Mutations in a minibinder against a Micromonospora DUF6966 domain-containing protein

The starting design is an 84-residue helical minibinder that lays its second and third helices against the target, a DUF6966 domain-containing protein from Micromonospora. Nothing here rests on measurement; all structures and outcomes are predicted.

Target sequence: MKNNADRLHNLLLEVAYVLRIDEPRWSSSVAGLGRRLDEAGTDRHVRQRVVRDILGLYRHGMGGFQDVVLQRDGAVLPEQQQLDRLRSALFEESRRQLAGEPL

Starting design: MSLKEEMEALHKEALEALKGVKDPEAKAALEQRINRVTKSFFLYSAAQEYSDDTSEENQAVVVERQRAYIQEAKEIIAEIKAAQ

In silico complex, binder last:
Amino acid sequence: MKNNADRLHNLLLEVAYVLRIDEPRWSSSVAGLGRRLDEAGTDRHVRQRVVRDILGLYRHGMGGFQDVVLQRDGAVLPEQQQLDRLRSALFEESRRQLAGEPL
Amino acid sequence: MSLKEEMEALHKEALEALKGVKDPEAKAALEQRINRVTKSFFLYSAAQEYSDDTSEENQAVVVERQRAYIQEAKEIIAEIKAAQ
Repeated sequence: MKNNADRLHNLLLEVAYVLRIDEPRWSSSVAGLGRRLDEAGTDRHVRQRVVRDILGLYRHGMGGFQDVVLQRDGAVLPEQQQLDRLRSALFEESRRQLAGEPL
Repeated sequence: MSLKEEMEALHKEALEALKGVKDPEAKAALEQRINRVTKSFFLYSAAQEYSDDTSEENQAVVVERQRAYIQEAKEIIAEIKAAQ
């Protein structure tokens, strides 16, 4: 059974897509988290571990996931604005799901 | 006094200094840089609320990394002022 309302999974896919060309290592890491989330299914313990690992992306500090800038030839790409928005949304949704907020 | 309050003050200082930058391309690029550093600081800081590590050693690392963001903001402000 697929849950079309799984916003967290969708955000991981969108972030991975935005990163795919210019930051393929980060894209692969984020896509991997998406696969782990999908594989967790209804296993709440495994799902919560994946959510904690997503939040861990933001705990790298300087030079980590939150500091990624999409550039070519020294110019910031137009997709940067989308990445910035998606990163914030990903953090907030991960926080909501870890807190167990009802629908 | 707090690191969060210091970053908020630096961001406000940067926005004031940007008013004096005449080149619109430089102004936009510098504004994007300071906004990104500020956002990174606050996301990093908020993420620590979900860490299982309550040790004083981890707390010191978190403060050190927060100060690195603050230092980056100060360097950007210097660049803004040089571009005025």

Along binder helix 2, Arg36 touches target Val69 and Ser40 hydrogen-bonds to target Asp67. Binder Leu43, Ala46, Ala47 and Tyr50 cover a largely hydrophobic patch of target Leu55, Tyr58, Phe91, Arg95 and Leu98, while binder Tyr44, Gln48 and Ser51 gather around target Arg59. From helix 3, Arg65, Ala68 and Tyr69 meet the target between His60 and Asp67. Each trial mutates the best design so far and is compared with it.

Trial 1 makes A47D, and the binder is predicted to bind far worse. Ala47, in helix 2, rests against target Tyr58, whereas the aspartate variant has no reliable placement on the target. A larger, charged side chain probably suits this close contact poorly. Ala47 stays.

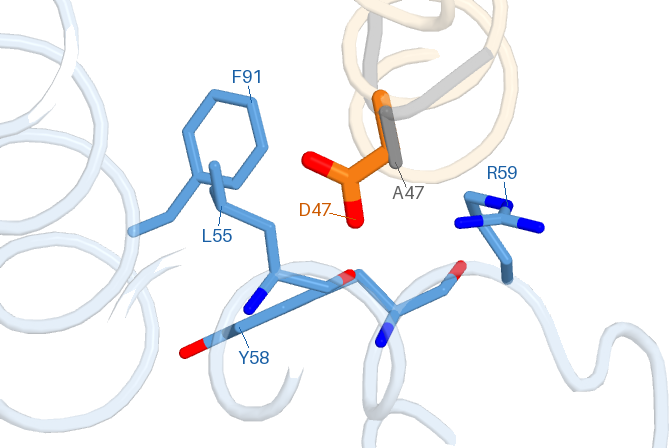
A47D laid onto the earlier design's pose, with the old side chain gray, the new one orange, and target Leu55, Tyr58, Arg59 and Phe91 blue. The close-ups each come from a single predicted structure, whose polar contacts are dashed; the discussion ignores those that don't recur across predictions.

Trial 2 combines Y44W and Y50I, and predicted binding strength shrinks sharply. Binder Tyr44 lies against target Arg59 and Gly61, and Tyr50 spans target Leu55, Arg95 and Leu98; the variant yields no dependable complex. Tryptophan may crowd the target loop, or isoleucine may cover too little surface, but the effects cannot be separated. Both tyrosines remain.

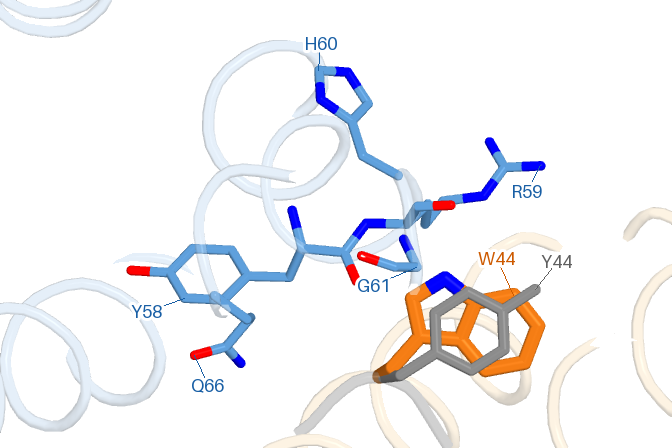
Y44W beside target Tyr58, Arg59, His60, Gly61 and Gln66.

In trial 3, with Q32F and R36Q in helix 2, recognition of the target is expected to improve. Gln32 has no lasting contact, whereas Phe32 lies against target Val69, Val76 and Gln80. Gln36 keeps the contact with target Val69 and adds a hydrogen bond to the backbone of target Gln66. Binder Lys39 and Asp52 also gain salt bridges to target Asp84 and Arg52, respectively. Burial of the valines and the new polar contacts may both contribute. The pair is carried forward.

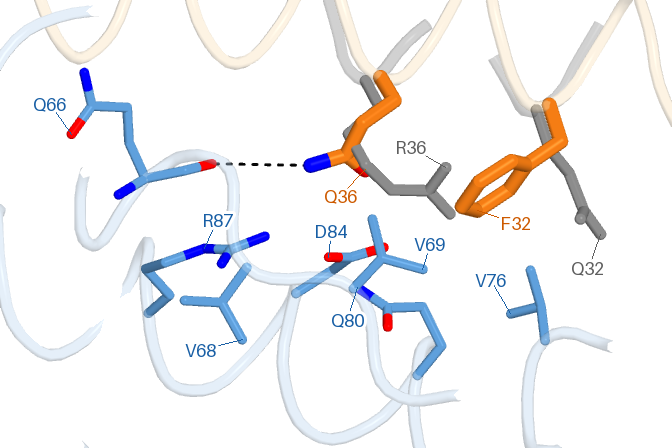
Q32F and R36Q with target residues including Gln66, Val69, Val76 and Gln80.

The Q48R mutation of trial 4 is predicted to hurt binding severely. Binder Gln48 leans on target Arg59, and with arginine in its place the binding mode becomes uncertain. Repulsion between neighboring positive charges is a plausible cause. The mutation is dropped.

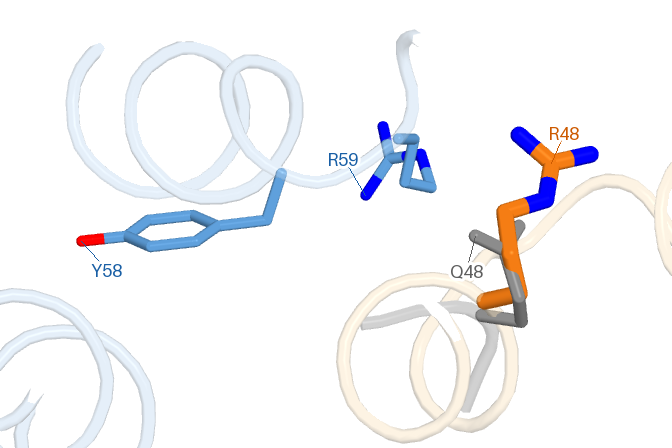
Q48R laid onto the earlier design's pose, near target Tyr58 and Arg59.

With Y44I introduced in trial 5, computed affinity falls steeply. The binder's tyrosine lies along target Arg59 and Gly61, but the isoleucine variant cannot be placed with confidence. A short, branched side chain probably cannot replace the flat ring against this loop. Tyr44 is retained.

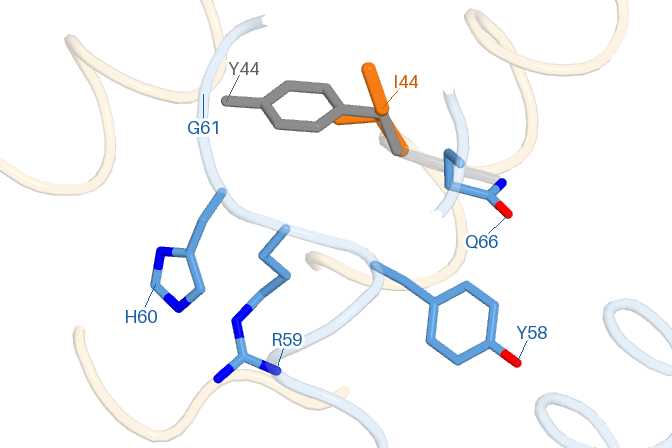
Y44I beside target Tyr58, Arg59, His60, Gly61 and Gln66.

For R65Y in trial 6, the predicted verdict is a large loss. In the best design so far, Arg65 of helix 3 only grazes target Arg59, His60 and Gly61, yet tyrosine leaves no well-defined complex. With so little contact to lose, the likelier problem is fitting a rigid ring beside the loop. The variant is set aside.

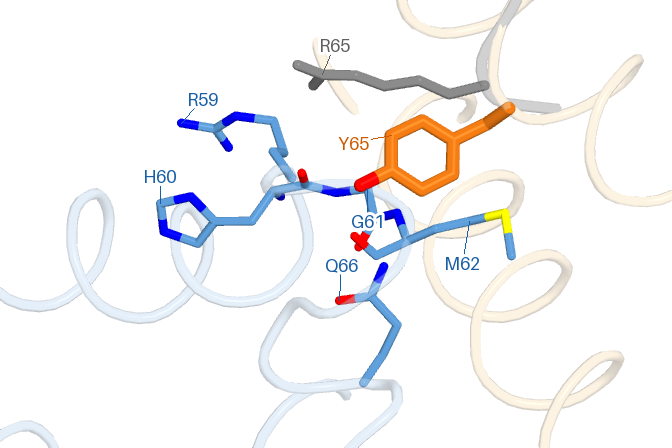
R65Y laid onto the earlier design's pose, near target Arg59, His60, Gly61, Met62 and Gln66.

Trial 7 makes S40T, and the binder is expected to bind much worse. Binder Ser40 hydrogen-bonds to target Asp67 and the backbone of target Gln66. Threonine keeps a hydroxyl, but no trustworthy arrangement emerges, suggesting that its extra methyl group has no room or misdirects the hydroxyl. Ser40 stays.

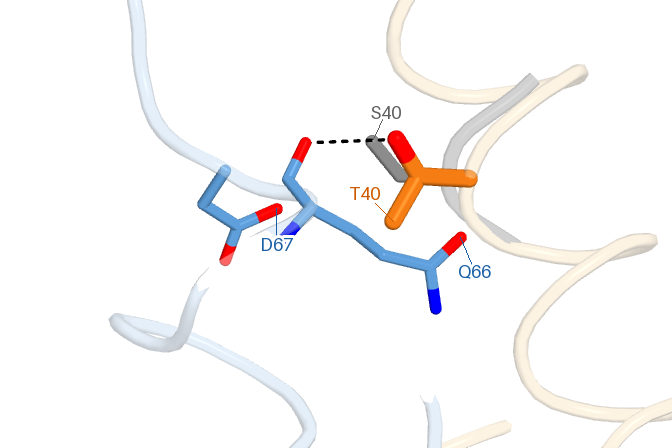
S40T next to target Gln66 and Asp67.

For the Q48D variant of trial 8, modelled binding strength shrinks. Aspartate replaces the glutamine's packing against target Arg59 with a salt bridge, and binder Tyr69 gains contact with target Gly61. The charge pair may not repay the lost packing and the cost of stripping water from a carboxylate. Neutral Gln48 outperforms both charged replacements and is kept.

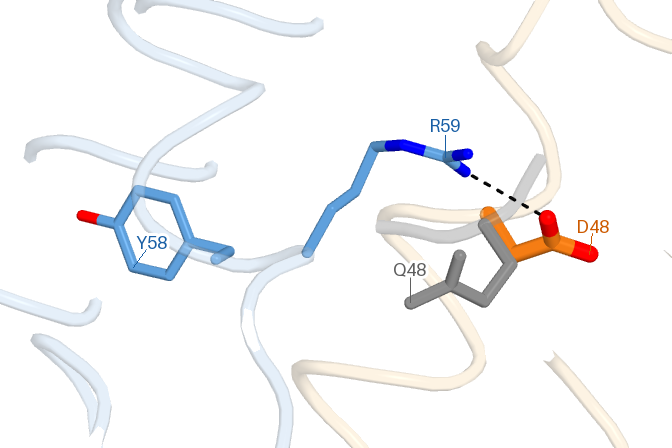
Q48D next to target Tyr58 and Arg59.

In trial 9, with R65Q, recognition of the target is predicted to improve. Where the binder's arginine merely brushes the loop, Gln65 settles against target Gly61 and hydrogen-bonds to the backbone of target Met62. A compact, flexible amide seems to fit this backbone better than arginine or tyrosine. Gln65 joins the best design so far.

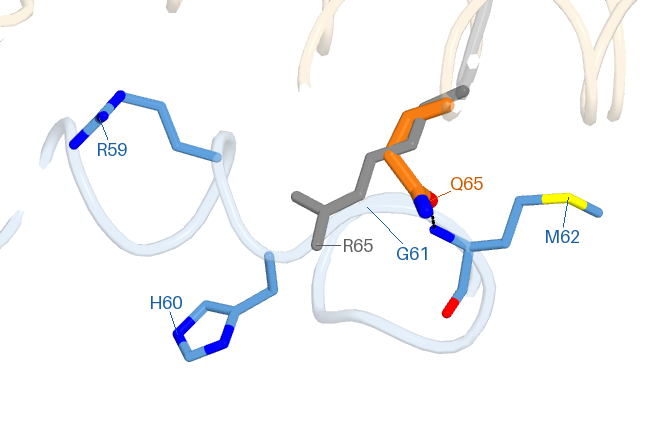
R65Q beside target Arg59, His60, Gly61 and Met62.

The Y69Q mutation of trial 10 is predicted to hurt binding. Binder Tyr69 touches target Met62 and Asp67 and hydrogen-bonds to Gln66, Asp67 and the Gly61 backbone; glutamine keeps only the Met62 contact. Binder Gln36, Ser40 and Asp52 also lose interactions, so the ring may help seat the wider interface. Tyr69 remains.

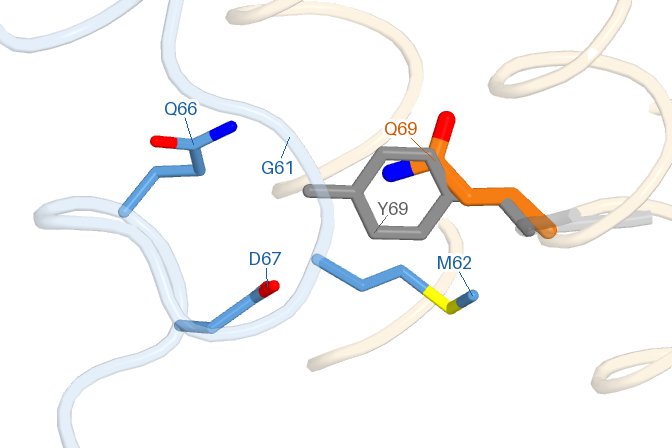
Y69Q with target Gly61, Met62, Gln66 and Asp67.

With E72K introduced in trial 11, computed affinity rises. Glu72, in helix 3, touches target Met62, whereas Lys72 has no persistent partner on the target; binder Ser40 meanwhile gains packing against target Gln66. These contacts do not clearly explain the gain. Lys72 is carried forward.

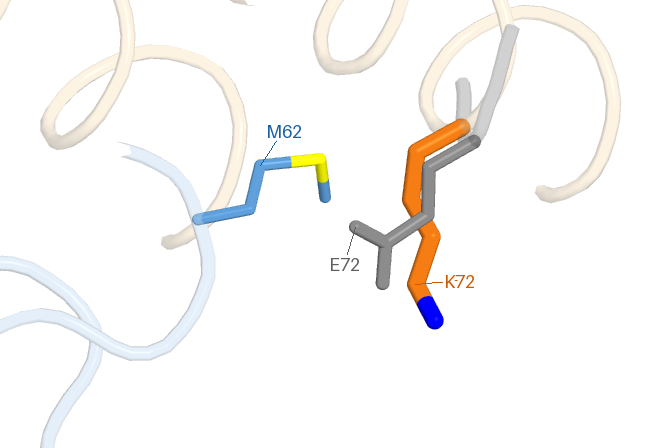
E72K near target Met62.

For F32L with A47Q in trial 12, the predicted verdict is a large loss. Binder Leu32 keeps target Val76 but trades Val69 and Gln80 for Gln81. Binder Gln47 adds target Leu55 and Phe91 to the alanine's contacts with Tyr58 and Arg59, and hydrogen-bonds to the Leu55 backbone. Other contacts shift along helix 2, and Ser40 loses its bond to target Asp67. The larger residue at 47 may displace the helix, although neither mutation is isolated. Neither is kept.

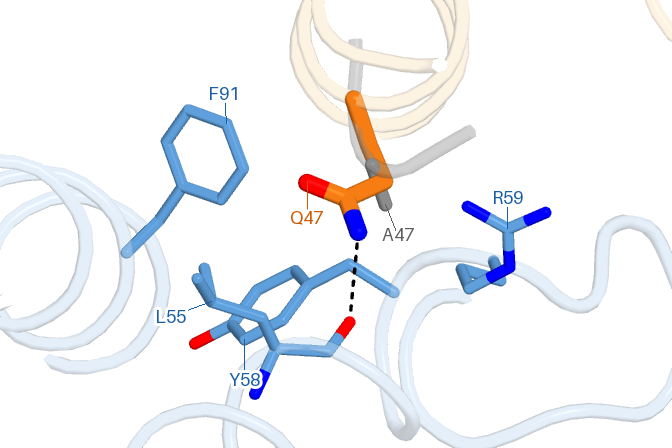
A47Q among target Leu55, Tyr58, Arg59 and Phe91.

Trial 13 makes L43V and S51Y, and the binder is predicted to bind worse. Val43 retains the leucine's partners, target Tyr58, Gln66 and Phe91, and Tyr51, in the loop after helix 2, still meets target Arg59. Binder Gln48 and Tyr69 gain hydrogen bonds, but Ser40 and Ala47 lose some packing and Asp52 loses its salt bridge. Either a looser fit at 43 or crowding at 51 could be responsible. Both mutations are dropped.

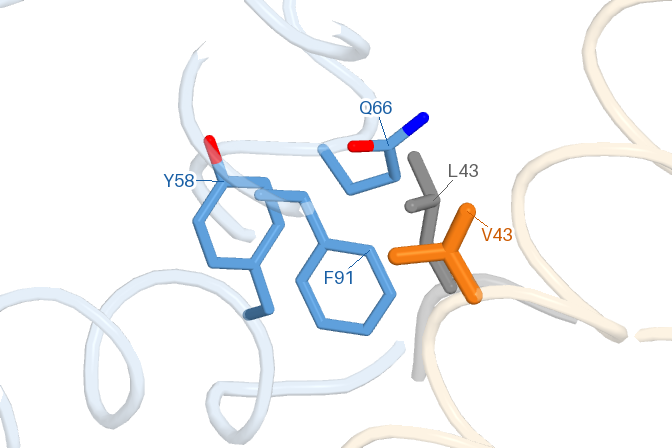
L43V with target Tyr58, Gln66 and Phe91.

For the A14G variant of trial 14, predicted binding strength stays about the same. The position lies in binder helix 1, and neither residue keeps contact with the target, consistent with the small effect. The best design so far retains Ala14.

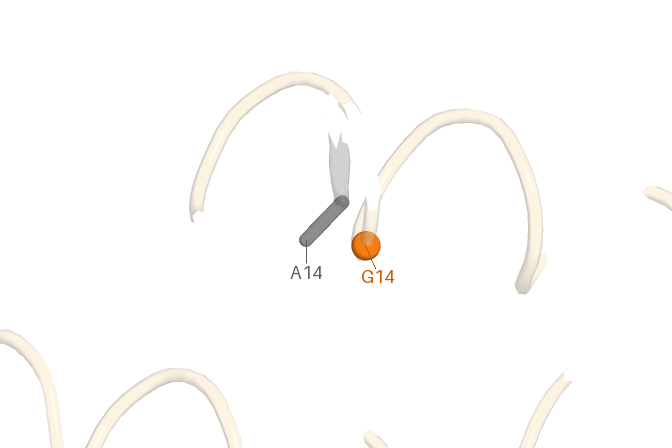
A14G, with no target residue close enough to be drawn.

In trial 15, with Y44F and Y69S, recognition is expected to deteriorate greatly. Binder Phe44 preserves the contacts with target Arg59 and Gly61. Ser69 scarcely reaches target Met62 and lacks the tyrosine's hydrogen bonds to Gln66 and Asp67, while binder Ser40 loses its bond to the Gln66 backbone. This points toward position 69, as in trial 10, though a role for the Tyr44 hydroxyl is not excluded. Both tyrosines stay.

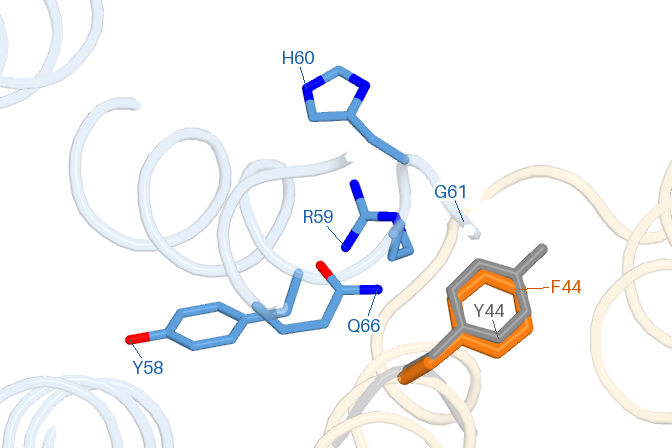
Y44F beside target Tyr58, Arg59, His60, Gly61 and Gln66.

The A47W mutation of trial 16 is predicted to hurt binding severely. Binder Ala47 nestles against target Tyr58 and Arg59, and the tryptophan variant finds no convincing position. Together with the aspartate and glutamine variants, this suggests room for only a small side chain. Ala47 is retained.

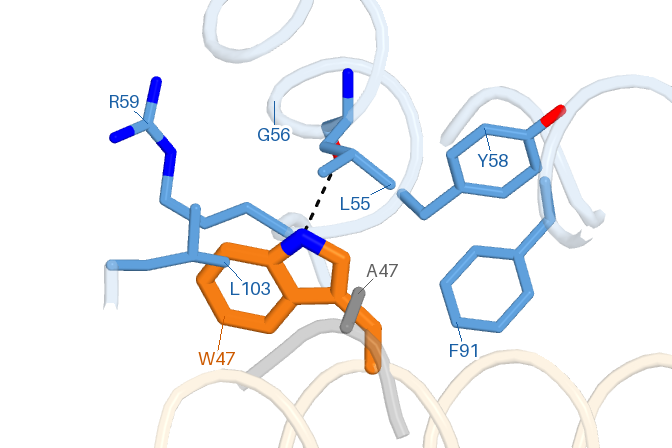
A47W among target residues including Leu55, Tyr58, Arg59 and Phe91.

The best design overall is that of trial 11, carrying Q32F, R36Q, R65Q and E72K. It is predicted to bind far better than the starting design, and its interface is modelled with confidence.

Final design: MSLKEEMEALHKEALEALKGVKDPEAKAALEFRINQVTKSFFLYSAAQEYSDDTSEENQAVVVEQQRAYIQKAKEIIAEIKAAQ

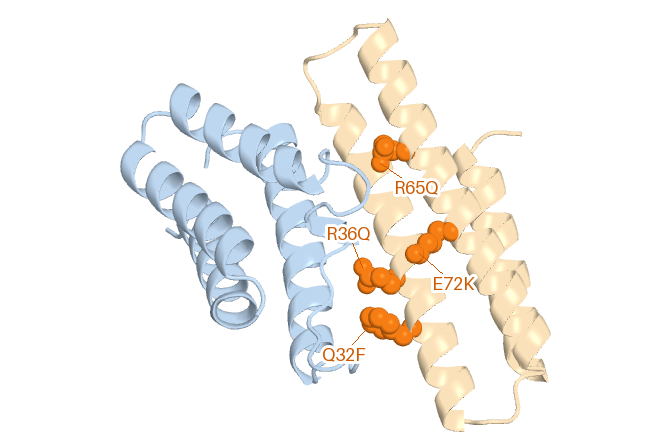
The whole final complex, with the target pale blue, the binder pale orange, and side chains that differ from the start as orange spheres.

Against this target, the predictions favor a helix 2 that mixes small, closely fitted residues with broad hydrophobic ones. Binder Ser40 offers a compact hydroxyl to target Gln66 and Asp67, Ala47 fits against target Tyr58, and Tyr44 lays a ring along the target's Arg59 loop. Binder Leu43, Ala46 and Tyr50 cover the patch around target Phe91 and Leu55, though none is tested alone. Phe32 and Gln36 are favored as a pair near target Val69. On helix 3, the preferences are an amide at 65 for the target's loop backbone, tyrosine at 69 for target Met62, Gln66 and Asp67, and lysine over glutamate at 72. The predictions argue against bulk or charge at 47, branching at 40 or 44, either charge at 48, tyrosine at 65 and smaller residues at 69, even where a replacement brings a new salt bridge or additional contacts.